The target was a bacterial isochorismatase, or possibly one domain of it, with the sequence: MAEIIEELRGEVATALGVAPEQVDTSADLTDLGLDSVRLMGVVEGIIARGYDVDYVDLAEDPRLDAWRGLLEA

The starting binder was an antibody Fv with the sequences: VH: QVQLQQSGPRLVRPSQTLSLTCAISGDSITSNLNVWSWIRQSPSRGLEWLGRTIYFYRWRNDYAVSVKSRITVNPDTSRNQFTLQLNSVTPEDTALYYCARGDLWKLGGPFDYWGQGTLVTVSS VL: QSALTQPASVSGSPGQSITISCTGTSSDVGIIEYVTWYQQHPDKAPKVLLYYVSKRYSGVSSRFSGSKSGNTASLTISGLQAEDQADYHCSSRAGRRQYVFGGGTKLTVL

The predicted pose of the binder on its target:
């Protein structure tokens, strides 16, 4: 079964033009080169999946490891 | 160039409502990039974040636990401004009040633009 | 009960380096990871220097640097100048959707 975080890791990798394995899940996604417009796109995709989270919490800590705690709770 | 211009009364009586306005130029209050906050400063408490309003998909408000029961922060998109309303004030609410812009997408939410400050005295 | 603790004052001489600490007293282990530093001159609003512990804001001199160790973040000012005499504040998140400031540190340049 794919976890939501691994799906999002793939989406981030696609946006950055790298392999998913190159996306460090502990890293600030803006440090990896994901600008705020692309980050908003990733967060909008989470909204479209219907997760019951406050999407501001995702925006304010854009690390996949932090998102795991919010999305998989 | 982003500027935050504050306005509002300097003297408020105990039990009344403190109201301040922050007008924004050079940016939009509906920007998905930013958070709009009120912060106050006093000798006894230092800097103290009070609350924020933010537009991200919809309007959201978050308030400091210490004032949550008395505070409202309201955006006004038609005037590109936001207000602080603090009810039932006491002399302990005497402080220098700032509005500030926070960067939503920078870790820690740094406040990169501040208003000029408004010293509000709560006294009978 | 989240709080950030700063020394009340520090001092240094022109040309020296000084360090200002910001120590978390919260049970939230991650509070120090989000530390932002501000400089505030008398009668002025705070001005952001660093965010996320060590990232410098545009236009901020490379003389200002940040680090962390354990539950303490540090602001280091190298090549101290008279204009650096000011109050310095750290801030961070206090859990979700909350902010906290340290008590402030007065830097005196002797």

Heavy and light chain residues carry the prefixes H: and L:, target residues carry none, and numbering is sequential along each chain. All structures and binding effects described here were computed, and only experiment could confirm them.

The site was largely helical and had two chemical characters. L39, M40, V43, I47, Y55, V56 and A59 offered a mostly hydrophobic surface, while D28, D31, D54, D57, E60 and D61 supplied negative charge. D61 lay in a loop that continued through P62 and R63. The starting Fv met the hydrophobic surface with its heavy chain loops, including H:F56, H:L104 and H:W105. It met the acids with salt bridges from H:R52, H:R60, L:K55, L:R93, L:R96 and L:R97. Each trial was compared with the incumbent, the best design up to that point.

In trial 1, the H:L107I variant was predicted to bind the target better than the starting design. In CDR-H3, leucine had rested against D28, D61 and P62, whereas isoleucine lay against D28, P62 and R63. Salt bridges appeared from L:E33 to R63 and from L:R93 to D61, although some packing was lost, including that of H:Y57 on I47. Moving the side chain's branch closer to the backbone may have improved the fit to the target loop. The variant became the incumbent.

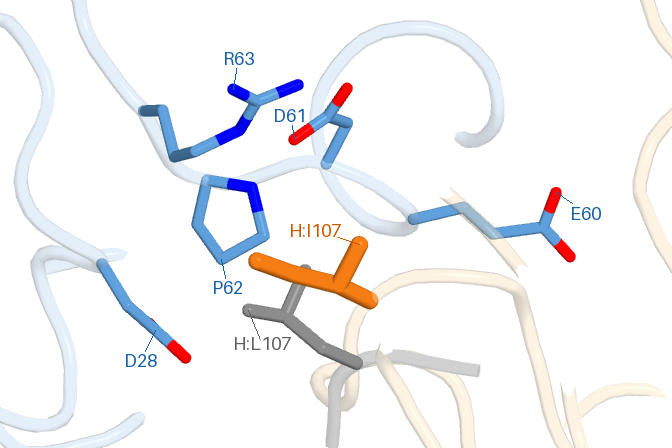
H:L107I is shown with the old side chain in gray, the new one in orange, and target residues D28, E60, D61, P62 and R63 in blue. Here and below, any dashes link polar atoms that lie close in one sampled model; only those that persist from model to model count as bonds in the text.

Trial 2 combined H:L104I and H:W105L in CDR-H3, making a poorer predicted binder than the incumbent. H:I104 added contacts with V56 and E60, including a backbone hydrogen bond to the latter. H:L105 kept M40 and A59 and touched S36, but no longer reached L39 or V43 as tryptophan had. Leucine probably covered too little of this hydrophobic surface, though the pair alone could not establish that. The incumbent stood.

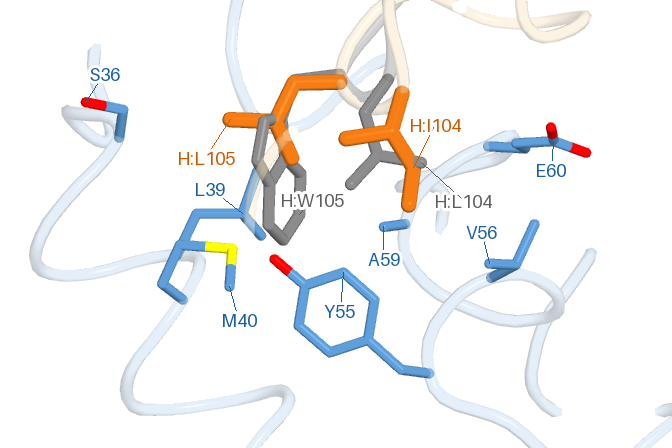
H:L104I and H:W105L are shown with S36, L39, M40, Y55, V56, A59 and E60.

In trial 3, H:L104I alone appeared in the calculation to bind about as strongly as the incumbent. Isoleucine preserved leucine's packing against Y55 and A59 and added E60, with no evident benefit. This pointed to the removal of H:W105 as the likely liability in trial 2. The substitution was not adopted on its own.

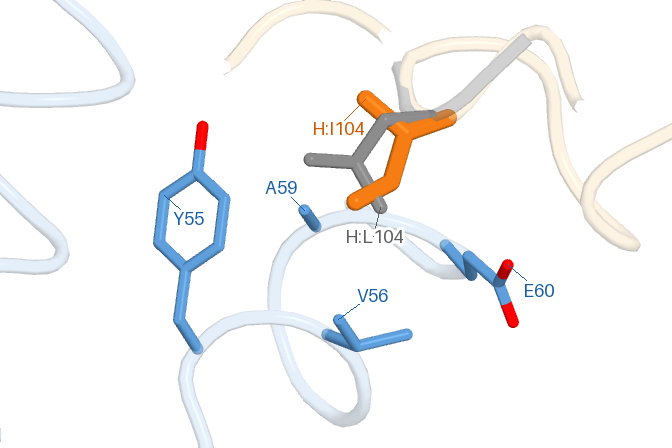
H:L104I is shown beside Y55, V56, A59 and E60.

When the binder was given H:I54Y and H:L104I in trial 4, it was expected to bind better. In CDR-H2, the new tyrosine kept the contact with V56 but gave up Y55, while H:I104 again added E60. Elsewhere H:F56 reached I47, and H:W105 gained a hydrogen bond to Y55 and contact with P62; the bridge from L:R93 to D61 was lost. Since H:L104I alone had been neutral, the tyrosine seemed responsible, by itself or in concert with it, perhaps by reseating other aromatic residues. Both substitutions were carried forward.

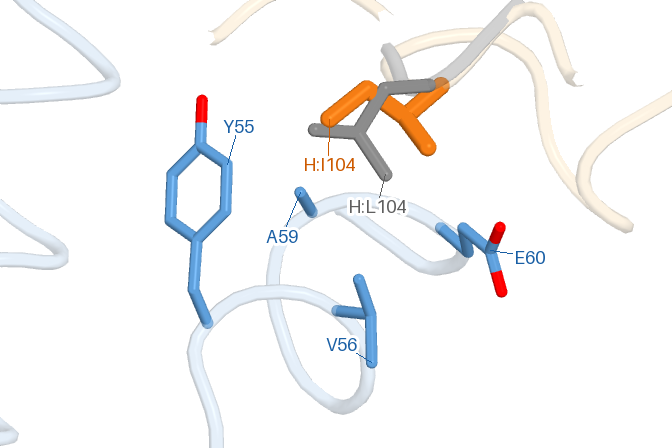
H:L104I, one of the two substitutions, is shown with Y55, V56, A59 and E60.

Given L:Y99W in trial 5, the model anticipated improved binding. This CDR-L3 tyrosine had donated a hydrogen bond to E60; tryptophan packed against that residue instead, and H:F56 gained contact with M40. Because E60 already had arginine partners, a broad ring against its side chain may have been worth more than another polar bond. L:W99 joined the incumbent.

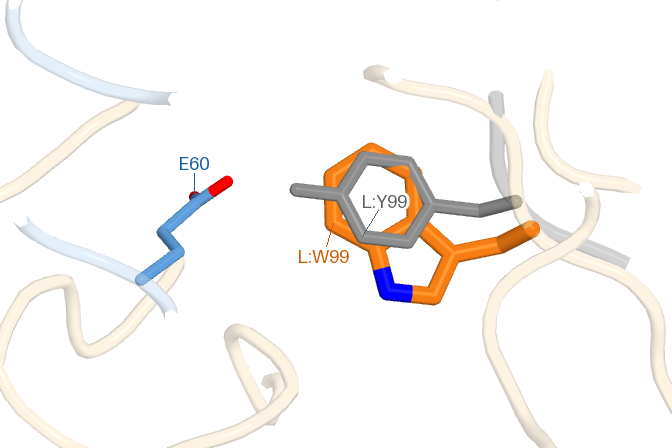
L:Y99W is shown next to E60.

The L:Y52M variant of trial 6 was predicted to bind far worse. The CDR-L2 tyrosine had lain against R63, which methionine only grazed, and L:R96 lost its hydrogen bond to the backbone of D52. An aromatic ring offers arginine a flat, electron-rich face, which a flexible thioether probably could not replace. Tyrosine was retained.

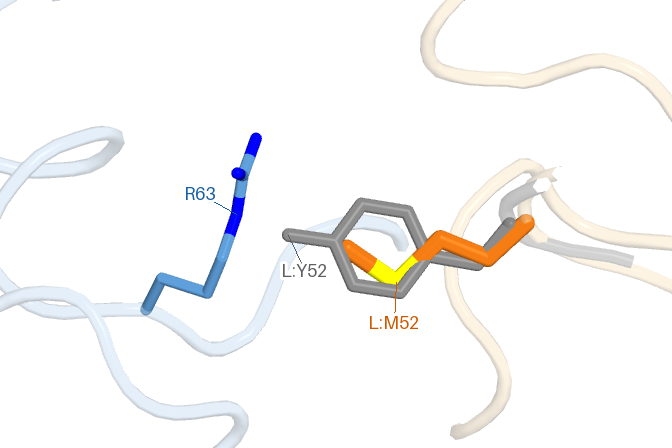
L:Y52M is shown next to R63.

Relative to the incumbent, L:Y34P in trial 7 made a much poorer predicted binder. In CDR-L1, tyrosine had both packed against D61 and hydrogen-bonded to it, while proline made no lasting contact. H:W105 also lost its bond to Y55 and its contact with P62, and H:Y57 its packing on E44. Proline lacks a hydrogen-bond donor and constrains the backbone, so the damage may have been both local and transmitted. It was discarded.

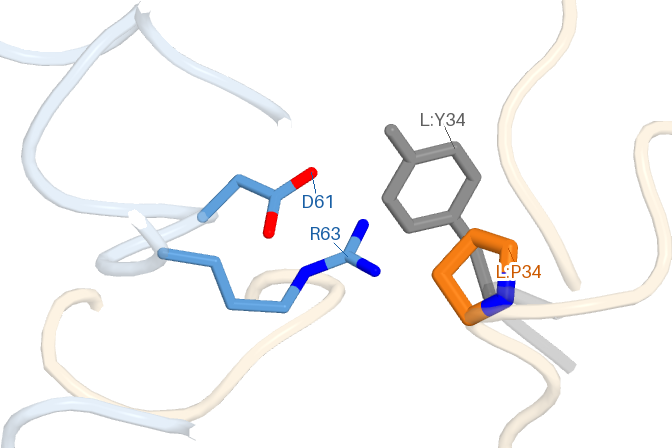
L:Y34P is shown with D61 and R63.

In trial 8, the L:Y52F variant seemed, by computation, to bind about as strongly as the incumbent. Phenylalanine lay against R63 just as tyrosine had. Read alongside the methionine result, this suggested that the ring mattered and the hydroxyl was dispensable. The incumbent kept its tyrosine.

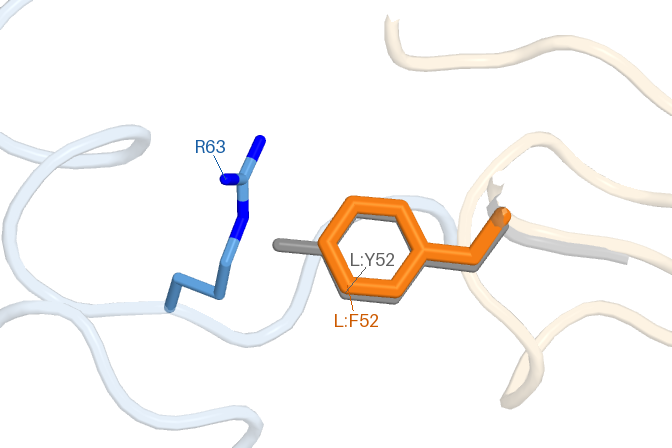
L:Y52F is shown beside R63.

With H:I107T and the reversion L:W99Y in trial 9, the binder was expected to bind far worse. Threonine exchanged isoleucine's packing across D28, D61, P62 and R63 for a hydrogen bond to D28, and the bridge from L:E33 to R63 disappeared. L:Y99 returned to hydrogen bonding with E60. Both substitutions traded packing for a polar bond, and the reversion undid an earlier gain, so threonine's share of the loss was uncertain. Neither was kept.

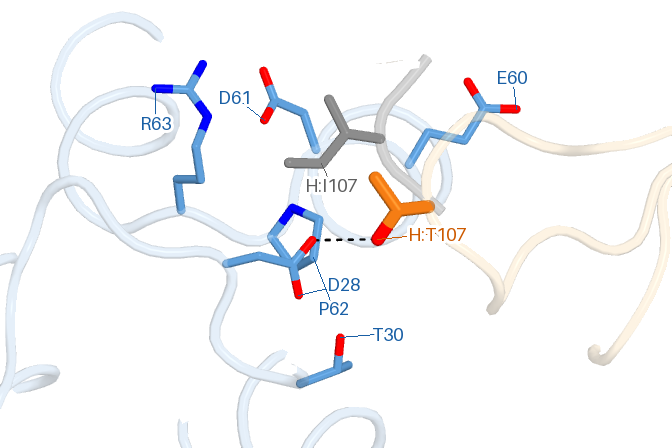
H:I107T is shown among D28, T30, E60, D61, P62 and R63.

Given the reversions H:I104L and H:I107L in trial 10, the model anticipated greatly diminished binding. H:L104 left Y55 and only skimmed V56, A59 and E60. H:L107 lost D28, P62 and R63, lying instead against E60 and D61 with a backbone hydrogen bond to E60. The Fv shifted on the target, and H:F56 left I47. The two β-branched isoleucines may together have held CDR-H3 in a shape suited to the site, and both stayed.

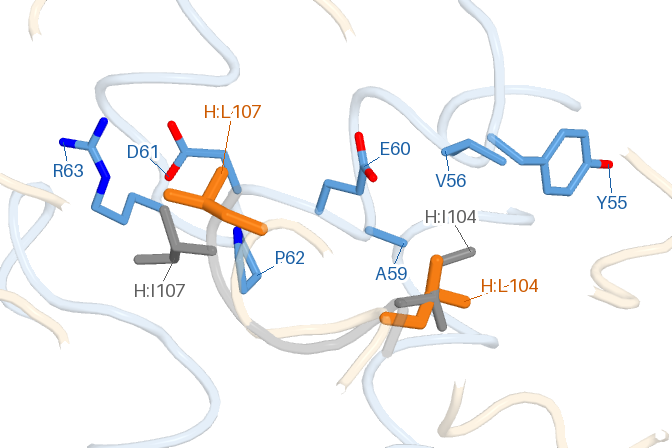
H:I104L and H:I107L are shown with Y55, V56 and the stretch from A59 to R63.

The variant of trial 11, bearing H:G109H and L:R96N, was predicted to bind far worse. In CDR-L3, arginine had formed a salt bridge with D57, bonded to the backbone of D52 and touched L70; the shorter, neutral asparagine held none of these. In CDR-H3, histidine packed against E60, which glycine had scarcely approached. Loss of the arginine was a plausible cause, but crowding by histidine could not be excluded. The incumbent was unchanged.

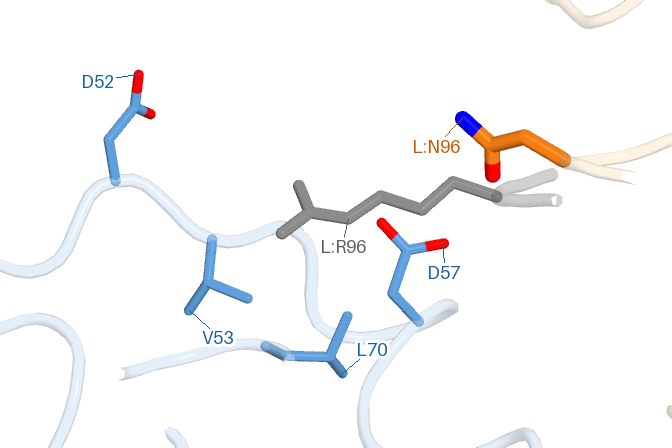
L:R96N is shown with D52, V53, D57 and L70.

Relative to the incumbent, H:R60K in trial 12 made an equivalent predicted binder. Lysine reproduced both the packing and the salt bridge of this CDR-H2 arginine with D54. A positive charge on a long side chain apparently sufficed, without the particular geometry of a guanidinium group. Arginine remained in place.

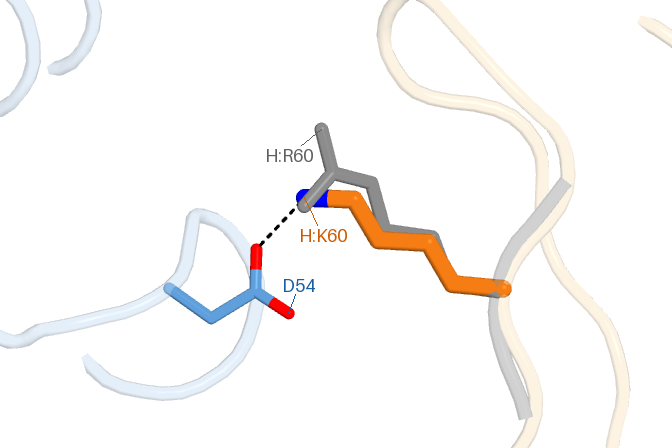
H:R60K is shown beside D54.

In trial 13, the variant with H:W105Y and L:K55H appeared in the calculation to bind much less strongly. In the incumbent, H:W105 touched L39, Y55, A59 and P62 and hydrogen-bonded to Y55, while L:K55 in CDR-L2 paired with D28 and D31. The variant could not be placed reliably on the target, so its contacts offered no explanation. A smaller ring and a mostly uncharged histidine could each have contributed. Both were rejected.

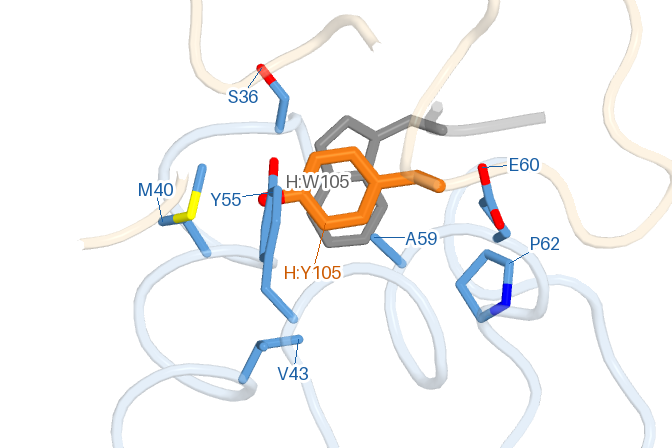
H:W105Y is shown with the variant overlaid on the incumbent's pose, near S36, M40, V43, Y55, A59, E60 and P62.

When the binder received H:R52Y in trial 14, it was expected to bind far worse. This CDR-H2 arginine had rested on V56 and formed a salt bridge with E60. Again no trustworthy arrangement of the complex emerged. Tyrosine could not have supplied the charge, and its rigid ring may have fitted badly, but both explanations remained conjecture. Arginine was kept.

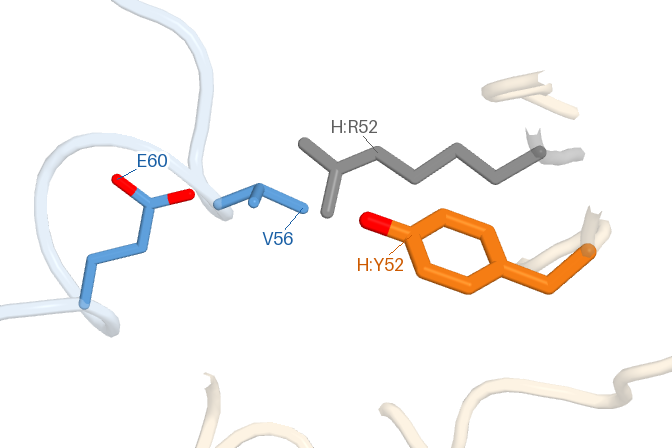
H:R52Y is shown with V56 and E60.

Given H:N32P and the reversion H:Y54I in trial 15, the model anticipated diminished binding. In CDR-H1, asparagine had touched M40 and Y55 and made a backbone hydrogen bond to Y55, whereas proline had no persistent contact. H:I54 still met V56 but lacked the hydrogen bond that tyrosine made to D54 in the current incumbent. Either loss could have accounted for the result, and neither substitution was retained.

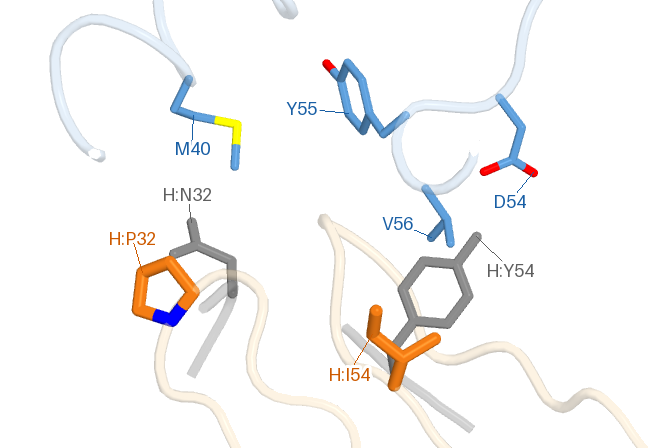
H:N32P and H:Y54I are shown with M40, D54, Y55 and V56.

The variant of trial 16, with H:N32G and H:I107F, was predicted to bind far worse. Glycine gave up asparagine's contacts with M40 and Y55. Phenylalanine abandoned D28 and the loop from D61 to R63 for packing and a backbone hydrogen bond with E60, and the Fv shifted. The resemblance to trial 10 suggested that H:I107 helped to fix the binder's position, although neither trial isolated it. The incumbent stood.

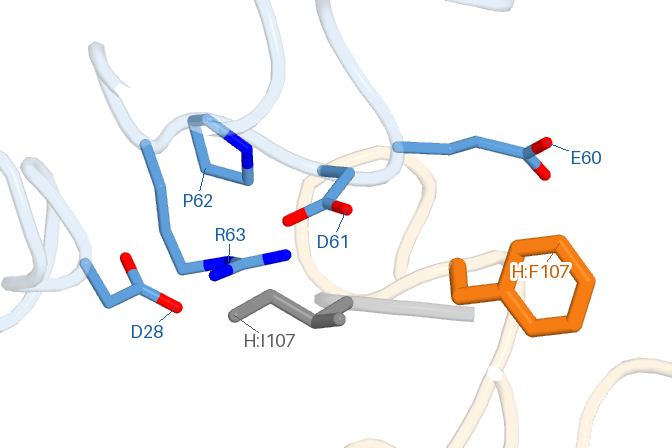
H:I107F is shown among D28, E60, D61, P62 and R63.

Relative to the incumbent, L:Y52Q in trial 17 made a poorer predicted binder. Glutamine lost the packing against R63 and merely brushed D28, while H:W105 parted from P62 and H:I107 from D61. The contacts did not explain why the penalty was smaller than for methionine, but all the variants at this position were consistent with R63 preferring an aromatic partner. Tyrosine stayed.

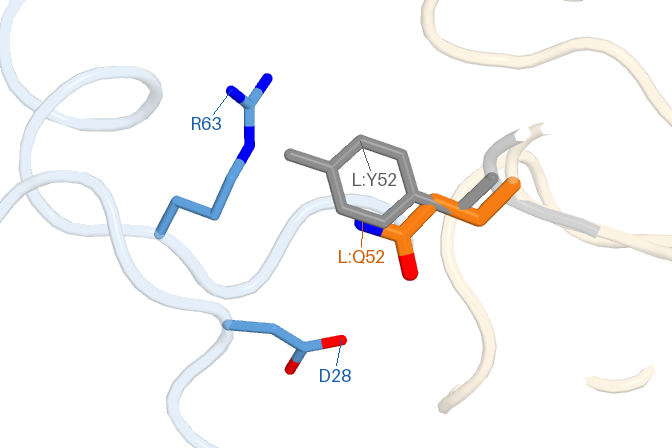
L:Y52Q is shown with D28 and R63.

In trial 18, the H:F56G variant seemed, by computation, to bind less strongly than the incumbent. This CDR-H2 phenylalanine had spanned M40, E44, I47 and Y55, whereas glycine kept only a glancing contact with Y55. H:Y57 picked up I47, but H:W105 lost both its packing and its hydrogen bond with Y55. The ring probably covered the helical surface and also helped to seat the tryptophan. Phenylalanine was retained.

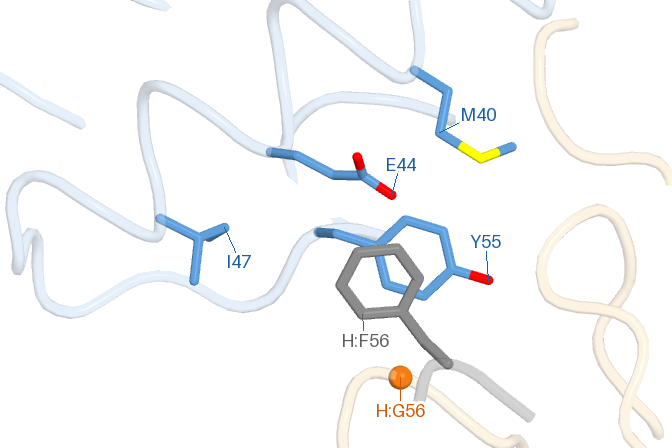
H:F56G is shown with M40, E44, I47 and Y55.

The best design overall was the incumbent established in trial 5. It carried H:I54Y, H:L104I, H:L107I and L:Y99W, had a confidently modelled interface, and was predicted to bind far better than the starting Fv.

Its sequences were: VH: QVQLQQSGPRLVRPSQTLSLTCAISGDSITSNLNVWSWIRQSPSRGLEWLGRTYYFYRWRNDYAVSVKSRITVNPDTSRNQFTLQLNSVTPEDTALYYCARGDIWKIGGPFDYWGQGTLVTVSS VL: QSALTQPASVSGSPGQSITISCTGTSSDVGIIEYVTWYQQHPDKAPKVLLYYVSKRYSGVSSRFSGSKSGNTASLTISGLQAEDQADYHCSSRAGRRQWVFGGGTKLTVL

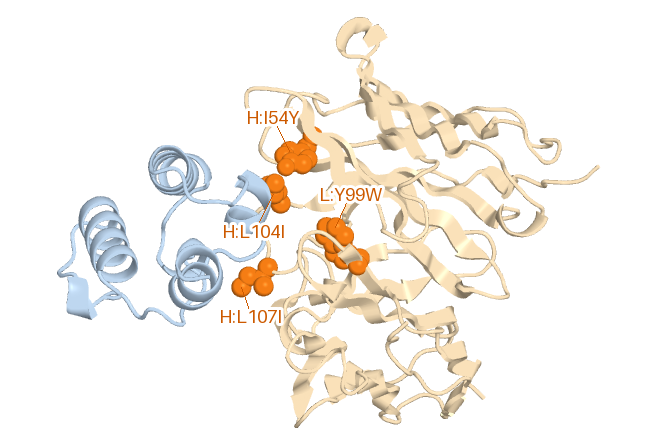
The whole final complex is shown with the target in pale blue, the binder in pale orange, and the side chains that differ from the start as orange spheres.

For this target, the predictions favored large aromatic side chains over the hydrophobic surface: phenylalanine at H:56, tryptophan at H:105 and tyrosine at H:54. They favored isoleucine at H:107, against D28 and the loop from D61 to R63; isoleucine at H:104 was neutral alone but belonged to the best combination. Charged target residues were also well served by rings, with tryptophan at L:99 against E60, tyrosine at L:34 against D61, and either tyrosine or phenylalanine at L:52 against R63.

Around this packing, the predictions favored positive charge facing the acids, with arginine at H:52 for E60 and either arginine or lysine at H:60 for D54. The cases for keeping L:K55 and L:R96, as well as H:N32 beside Y55, rested on paired substitutions and were less certain. The changes to avoid, as modelled, were those that shrank or removed a contacting ring, took a salt-bridge partner from an acid, or put proline or glycine in place of a contact residue. A new hydrogen bond did not, in these predictions, make up for the loss of well-fitted packing.